Side-chain replacements in a minibinder against glutathione S-transferase U11

The starting design is a helical minibinder of 68 residues that lays its first two helices against the N-terminal domain of glutathione S-transferase U11 from Arabidopsis thaliana. All structures and binding effects described here are computed predictions, not measurements.

Target sequence: EYVKLLGAWPSPFVLRTRIALNLKNVAYEYLEEEDTLSSESVLNYNPVHKQIPILIHGNKPIRESLNIVMYVDETWLSGP

Starting binder sequence: NPELRRLAYEVDDIYQMMREEEKKGGSKRKLRRLLRLWKRLVREGSQRNIDVDKLIRTMRKIKRVLNQ

Backbone model:
């Protein structure tokens, strides 16, 4: 099954999910939200709470960053 | 995995502290340094061979800047 993460690079919610995926050595495709990003806007970035991040595992969307972190932790039992 | 969950919590805590600093009207130099460190943290956390010690060191630097 494939894994996709919809995100925006300034978001702390996205960052925590990327950390989880990378610690577990999960192969995933990262899809960056276009047109919302400015380096000067990092601290003012407020993604809509229920839209970013979204983890898609197969055809199953998992929403909310903490839920995603817990899902990753429970689904992939760890790399080395 | 308690380390994974702890890191997720720390990222949110640090970001919230940075947002509060910006709301208080922190100096432009301080805010630019925090932005640079945040970008570094994002880069470090986005790598497939993640180095937890580097993440922790970068988060500690952000906290030190926030306390200045």
């Amino acid at each position: 099954e494939y894994v996709k993460l919809l995100g925006a690079w300034p978001s702390p919610f996205v960052l925590r999910t990327r950390i989880a995926l990378n610690l577990k050595n999960v192969a995933y495709e990262y899809l960056e939200e276009e047109d919302t990003l400015s380096s000067e806007s990092v601290l003012n970035y407020n993604p809509v709470h229920k839209q970013i991040p979204i983890l898609i595992h197969g055809n199953k969307p998992i929403r909310e960053s903490l839920n995603i972190v817990m899902y990753v932790d429970e689904t992939w039992l760890s790399g080395p | 995995n308690p380390e994974l969950r702890r890191l997720a919590y720390e990222v949110d805590d640090i970001y919230q502290m940075m947002r509060e600093e910006e709301k208080k009207g922190g100096s432009k130099r301080k805010l630019r340094r925090l932005l640079r460190l945040w970008k570094r943290l994002v880069r470090e956390g986005s790598q497939r061979n993640i180095d937890v010690d580097k993440l922790i060191r970068t988060m500690r630097k952000i906290k030190r800047v926030l306390n200045q």

On binder helix 1, Leu4, Leu7, Ala8 and Val11 cover a nonpolar target surface that includes Pro12, Leu15, Ile19, Leu23 and Val69. Binder Arg5 forms salt bridges with target Asp73 and Glu74, and binder Asp12 with target Arg16. On helix 2, Trp38 hydrogen-bonds to the backbone of target Pro10, while the following binder loop passes target Asn22.

The first mutant changes aspartate 12 to glutamine and glycine 45 to valine, and is predicted to match the starting design in binding. Gln12 trades the salt bridge with target Arg16 for a hydrogen bond, and Val45 adds packing against target Leu15, Arg18 and Ile19. Gains and losses may cancel, and the starting design remains the current lead.

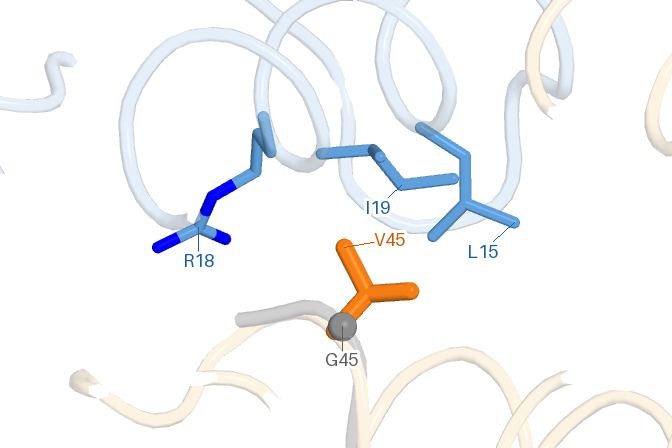
Glycine 45 to valine, with the old residue in gray, the new in orange, and target Leu15, Arg18 and Ile19 in blue. Dashes in these pictures mark polar contacts in a single prediction; the text follows the consensus of the predictions, so the two can differ.

With tyrosine 15 changed to phenylalanine and isoleucine 50 to tryptophan, the predicted interaction suffers badly. The binder cannot be placed reliably, so there are no new contacts to inspect. Tryptophan may be too bulky where Ile50 lay against target Ile19, Asn22 and Leu23, but this mutant does not separate the two replacements.

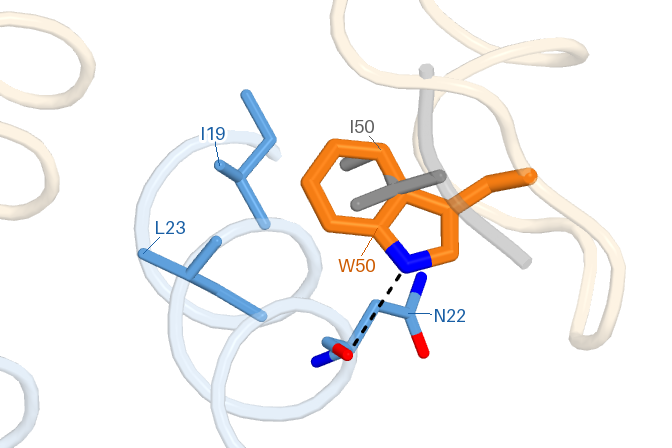
Isoleucine 50 to tryptophan, beside target Ile19, Asn22 and Leu23.

Changing glutamine 47 to lysine and isoleucine 50 to leucine gives a binder that seems about as strong in the model. Position 47 bonds to target Asn22 through its backbone, which lysine can do equally well. Leu50 loses target Ile19 but still meets Asn22 and Leu23.

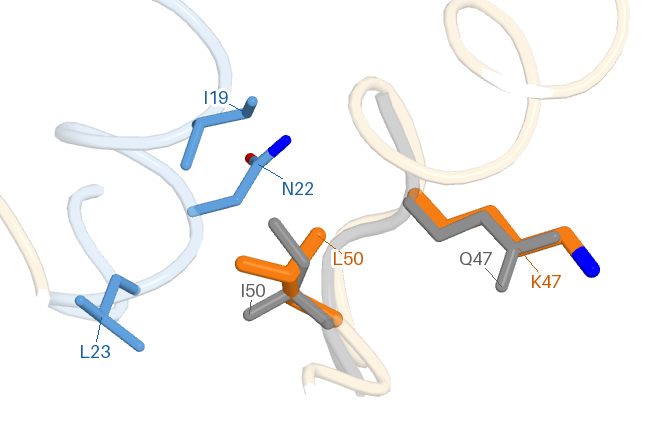
Isoleucine 50 to leucine and glutamine 47 to lysine, with target Ile19, Asn22 and Leu23.

When arginine 48 is changed to glutamine, predicted binding stays level. Both side chains only graze the target around Asn22 and Asn25, so there is probably little to lose.

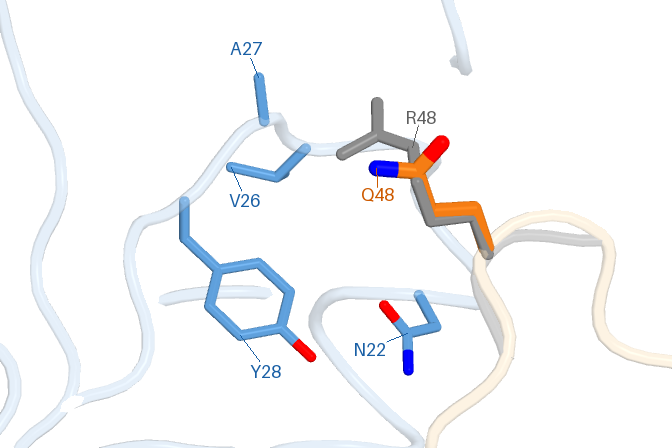
Arginine 48 to glutamine, near target Asn22, Val26, Ala27 and Tyr28.

Leucine 35 to phenylalanine is expected to have little effect on affinity. The ring keeps the contact with target Val42 and reaches target Trp9, a reminder that an added contact need not bring a gain.

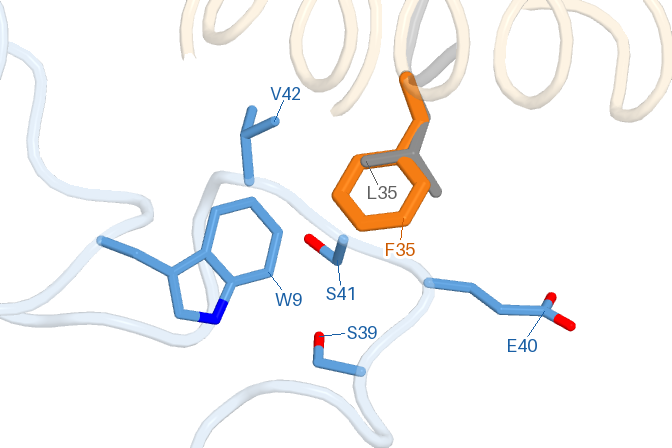
Leucine 35 to phenylalanine, with target Trp9 and Ser39 through Val42.

A mutant combining arginine 19 to glutamine with arginine 48 to glutamine roughly equals the current lead in computed binding. Gln19 preserves the hydrogen bond to the backbone of target Leu43, suggesting that this bond needs no positive charge. Gln48 again stays at the periphery.

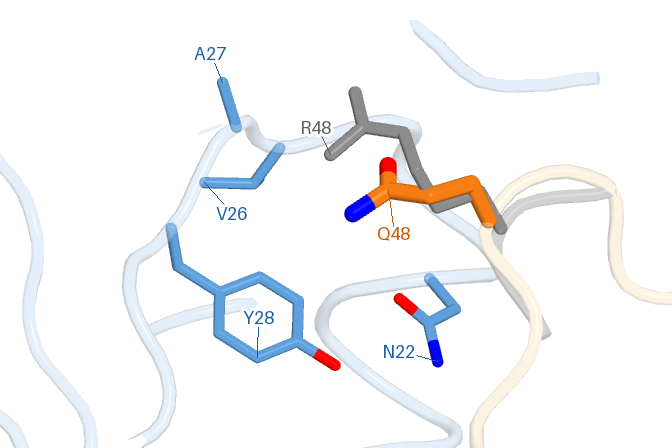
Arginine 48 to glutamine, alongside target Asn22 and Val26 through Tyr28.

On changing leucine 4 to tyrosine, the modelled interaction is essentially unaffected. The ring retains target Ala20, Leu23 and Val69 and exchanges Lys24 for Arg16. Elsewhere, polar contacts to target Asp73 disappear while binder Glu22 gains hydrogen bonds, perhaps in compensation.

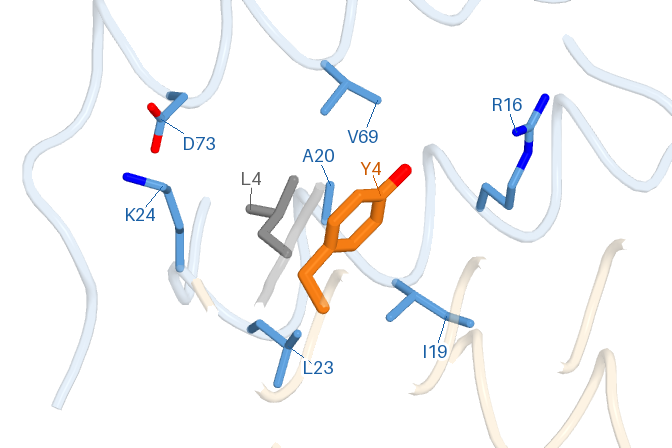
Leucine 4 to tyrosine, among target residues including Arg16, Ala20, Leu23, Lys24 and Val69.

Valine 11 to tryptophan, together with lysine 39 to phenylalanine, yields a far weaker predicted binder. No dependable arrangement of the complex emerges. Val11 had fitted against target Pro12 and Leu15, and Lys39 against target Trp9 and Ser39. Crowding at position 11 is plausible, although either replacement could be responsible.

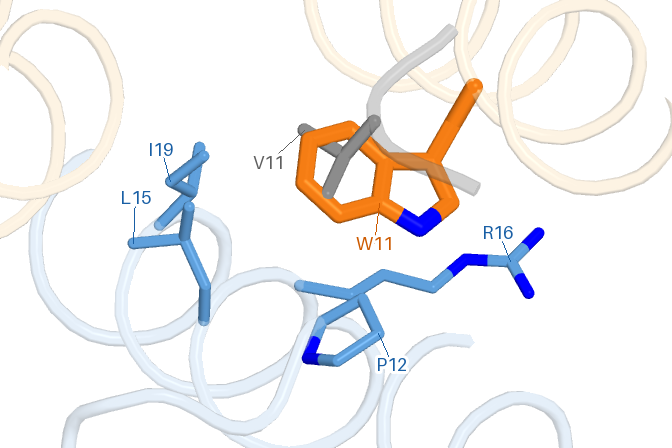
Valine 11 to tryptophan, with target Pro12, Leu15, Arg16 and Ile19.

With leucine 7 changed to arginine, predicted binding drops. Leucine rested on target Ile19, whereas arginine hardly reaches it, and binder Trp38 loses its hydrogen bond to target Pro10. A charged side chain appears poorly suited to this nonpolar patch.

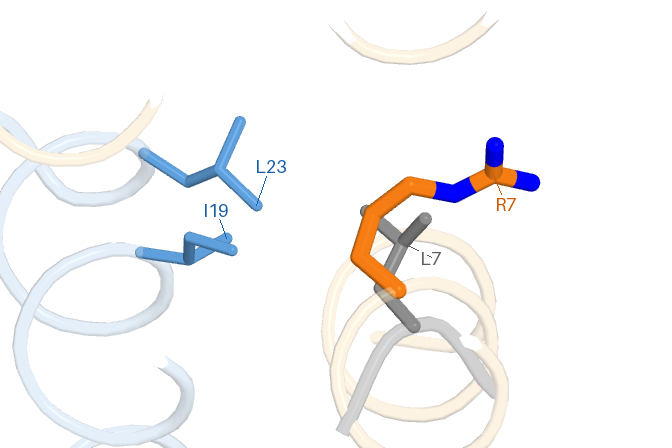
Leucine 7 to arginine, beside target Ile19 and Leu23.

Pairing leucine 35 to valine with serine 46 to proline brings a large expected loss of affinity. Val35 touches target Leu43 instead of Val42, and Pro46 gives up serine's hydrogen bond to target Arg18. Binder Ala8, Tyr15 and Trp38 also lose hydrogen bonds. Proline, lacking a backbone amide hydrogen, may distort helix 2, but its effect is not isolated.

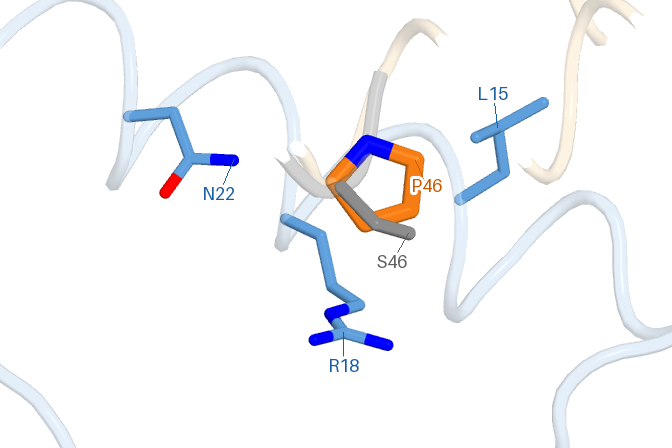
Serine 46 to proline, with target Leu15, Arg18 and Asn22.

The mutant carrying leucine 35 to isoleucine and tryptophan 38 to tyrosine is predicted to outperform the current lead. Ile35 now meets target Leu43 as well as Val42. Tyr38 loses target Pro12, but its hydroxyl can donate a hydrogen bond as tryptophan's ring did, and the bond to target Pro10 persists. Binder Tyr15 also gains contact with target Leu43. The pair may fit these target loops more snugly, and both replacements enter the current lead.

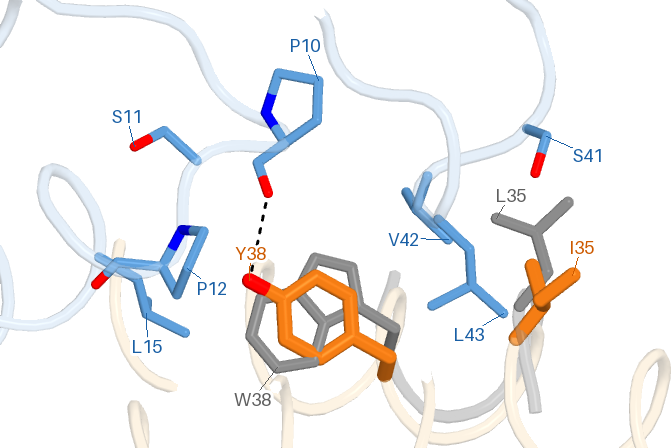
Tryptophan 38 to tyrosine and leucine 35 to isoleucine, with target residues including Pro10, Pro12, Leu15, Val42 and Leu43.

When arginine 5 is changed to tyrosine, the computed interaction benefits. In the current lead, Arg5 no longer makes its original salt bridges and only brushes the target. Tyr5 lies against target Val69 and Met70, and covering these nonpolar side chains apparently outweighs the loss of the salt bridge between binder Asp12 and target Arg16. Tyr5 is carried forward.

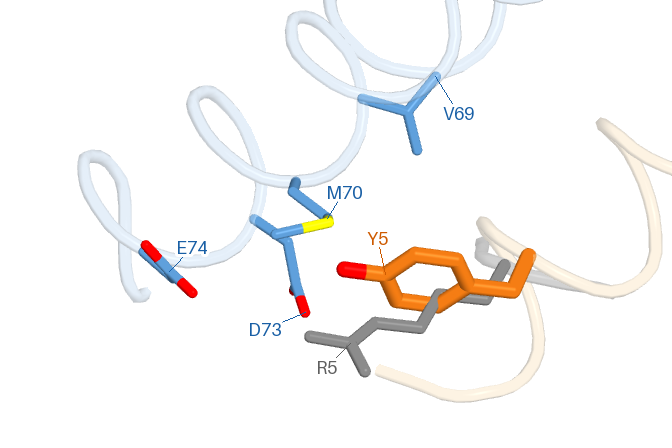
Arginine 5 to tyrosine, with target Val69, Met70, Asp73 and Glu74.

Tyrosine 15 to phenylalanine with glycine 26 to alanine gives a modelled binder seemingly no different in strength. Phe15 cannot hydrogen-bond to the target backbone at Val42 and Leu43, but still packs against Pro12 and Leu43. Binder position 26 makes no lasting contact either way. Neither replacement is kept, but this tolerance points toward Trp50 as the cause of the earlier loss.

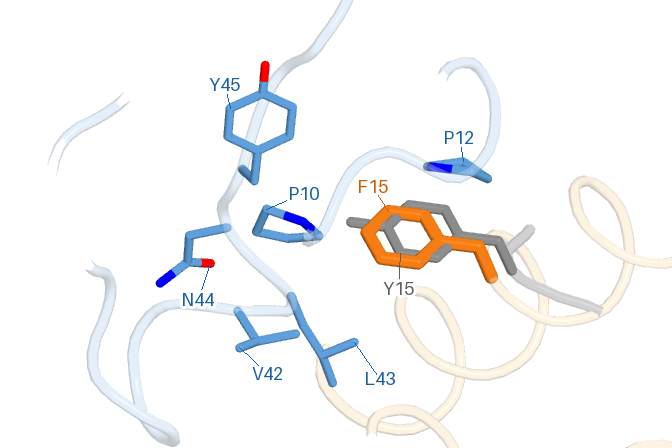
Tyrosine 15 to phenylalanine, with target Pro10, Pro12 and Val42 through Tyr45.

Given leucine 4 to isoleucine and aspartate 12 to valine, predicted binding rises. Ile4 keeps target Ala20, Leu23 and Lys24 while losing Asp73. Asp12, already without its salt bridge, was scarcely in contact, whereas Val12 settles against target Pro12, Phe13 and Arg16. Binder Ala8 also regains target Val69. The added nonpolar packing is a likely explanation, though neither replacement can be credited alone. Both join the current lead.

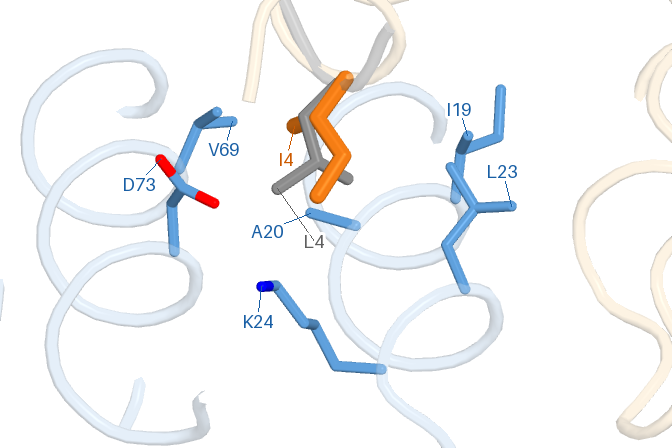
Leucine 4 to isoleucine, with target Ile19, Ala20, Leu23, Lys24, Val69 and Asp73.

Asparagine 1 to serine with arginine 48 to glutamine leaves expected affinity about the same. Ser1 keeps the backbone bond to target Asp73, while hydrogen bonds to target Pro80 and Val26 are lost. Such bonds at the rim may be worth little because water can replace them. The current lead stands.

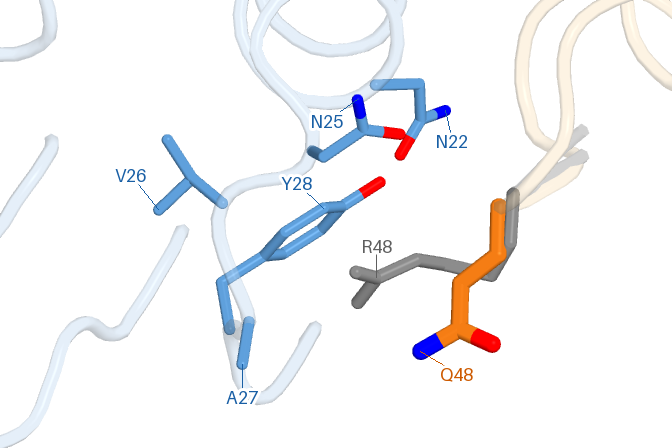
Arginine 48 to glutamine, near target Asn22 and Asn25 through Tyr28.

A mutant with tyrosine 15 changed to phenylalanine and aspartate 51 to serine matches the current lead in predicted binding. The ring again holds target Pro12 and Leu43 without the hydrogen bond to Val42, and neither side chain at binder position 51 engages the target steadily. Neither replacement is adopted.

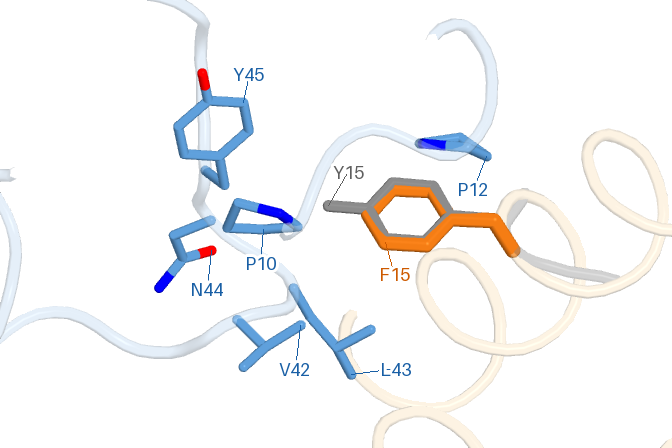
Tyrosine 15 to phenylalanine, beside target Pro10, Pro12, Val42, Leu43, Asn44 and Tyr45.

The best design therefore carries Ile4, Tyr5, Val12, Ile35 and Tyr38. It is predicted to bind far better than the starting design, and its interface is modelled with confidence.

Final binder sequence: NPEIYRLAYEVVDIYQMMREEEKKGGSKRKLRRLIRLYKRLVREGSQRNIDVDKLIRTMRKIKRVLNQ

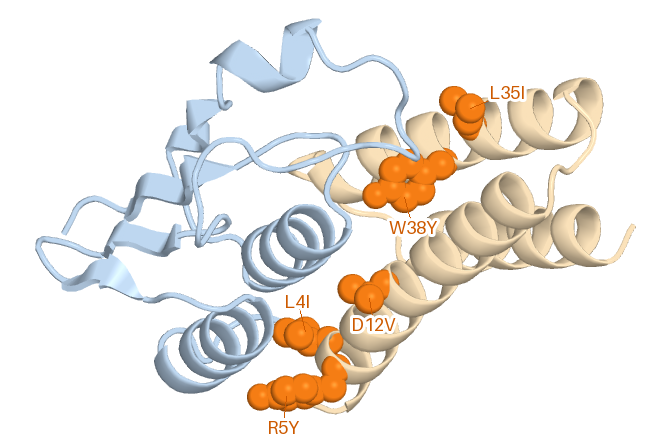
The final complex, with the target in pale blue, the binder in pale orange, and side chains that differ from the start as orange spheres.

For this target, the predictions favor a largely nonpolar face on binder helix 1: Ile4 against target Ala20 and Leu23, Tyr5 over target Val69 and Met70, Leu7 on target Ile19, and compact valines at positions 11 and 12 around target Pro12. At binder position 15, an aromatic ring seems sufficient without its hydroxyl. On helix 2, they favor Ile35 and Tyr38 together, covering target Val42 and Leu43 and bonding to the backbone of target Pro10, with Ser46 retained against target Arg18.

The predictions argue against arginine at binder position 7 and, less certainly because these came in pairs, against tryptophan at 11 or 50 and proline at 46. The polar exchanges tried at binder positions 1, 19, 47 and 48 make little difference. What the predictions chiefly favor is closely fitted, uncharged packing over the target's nonpolar patches.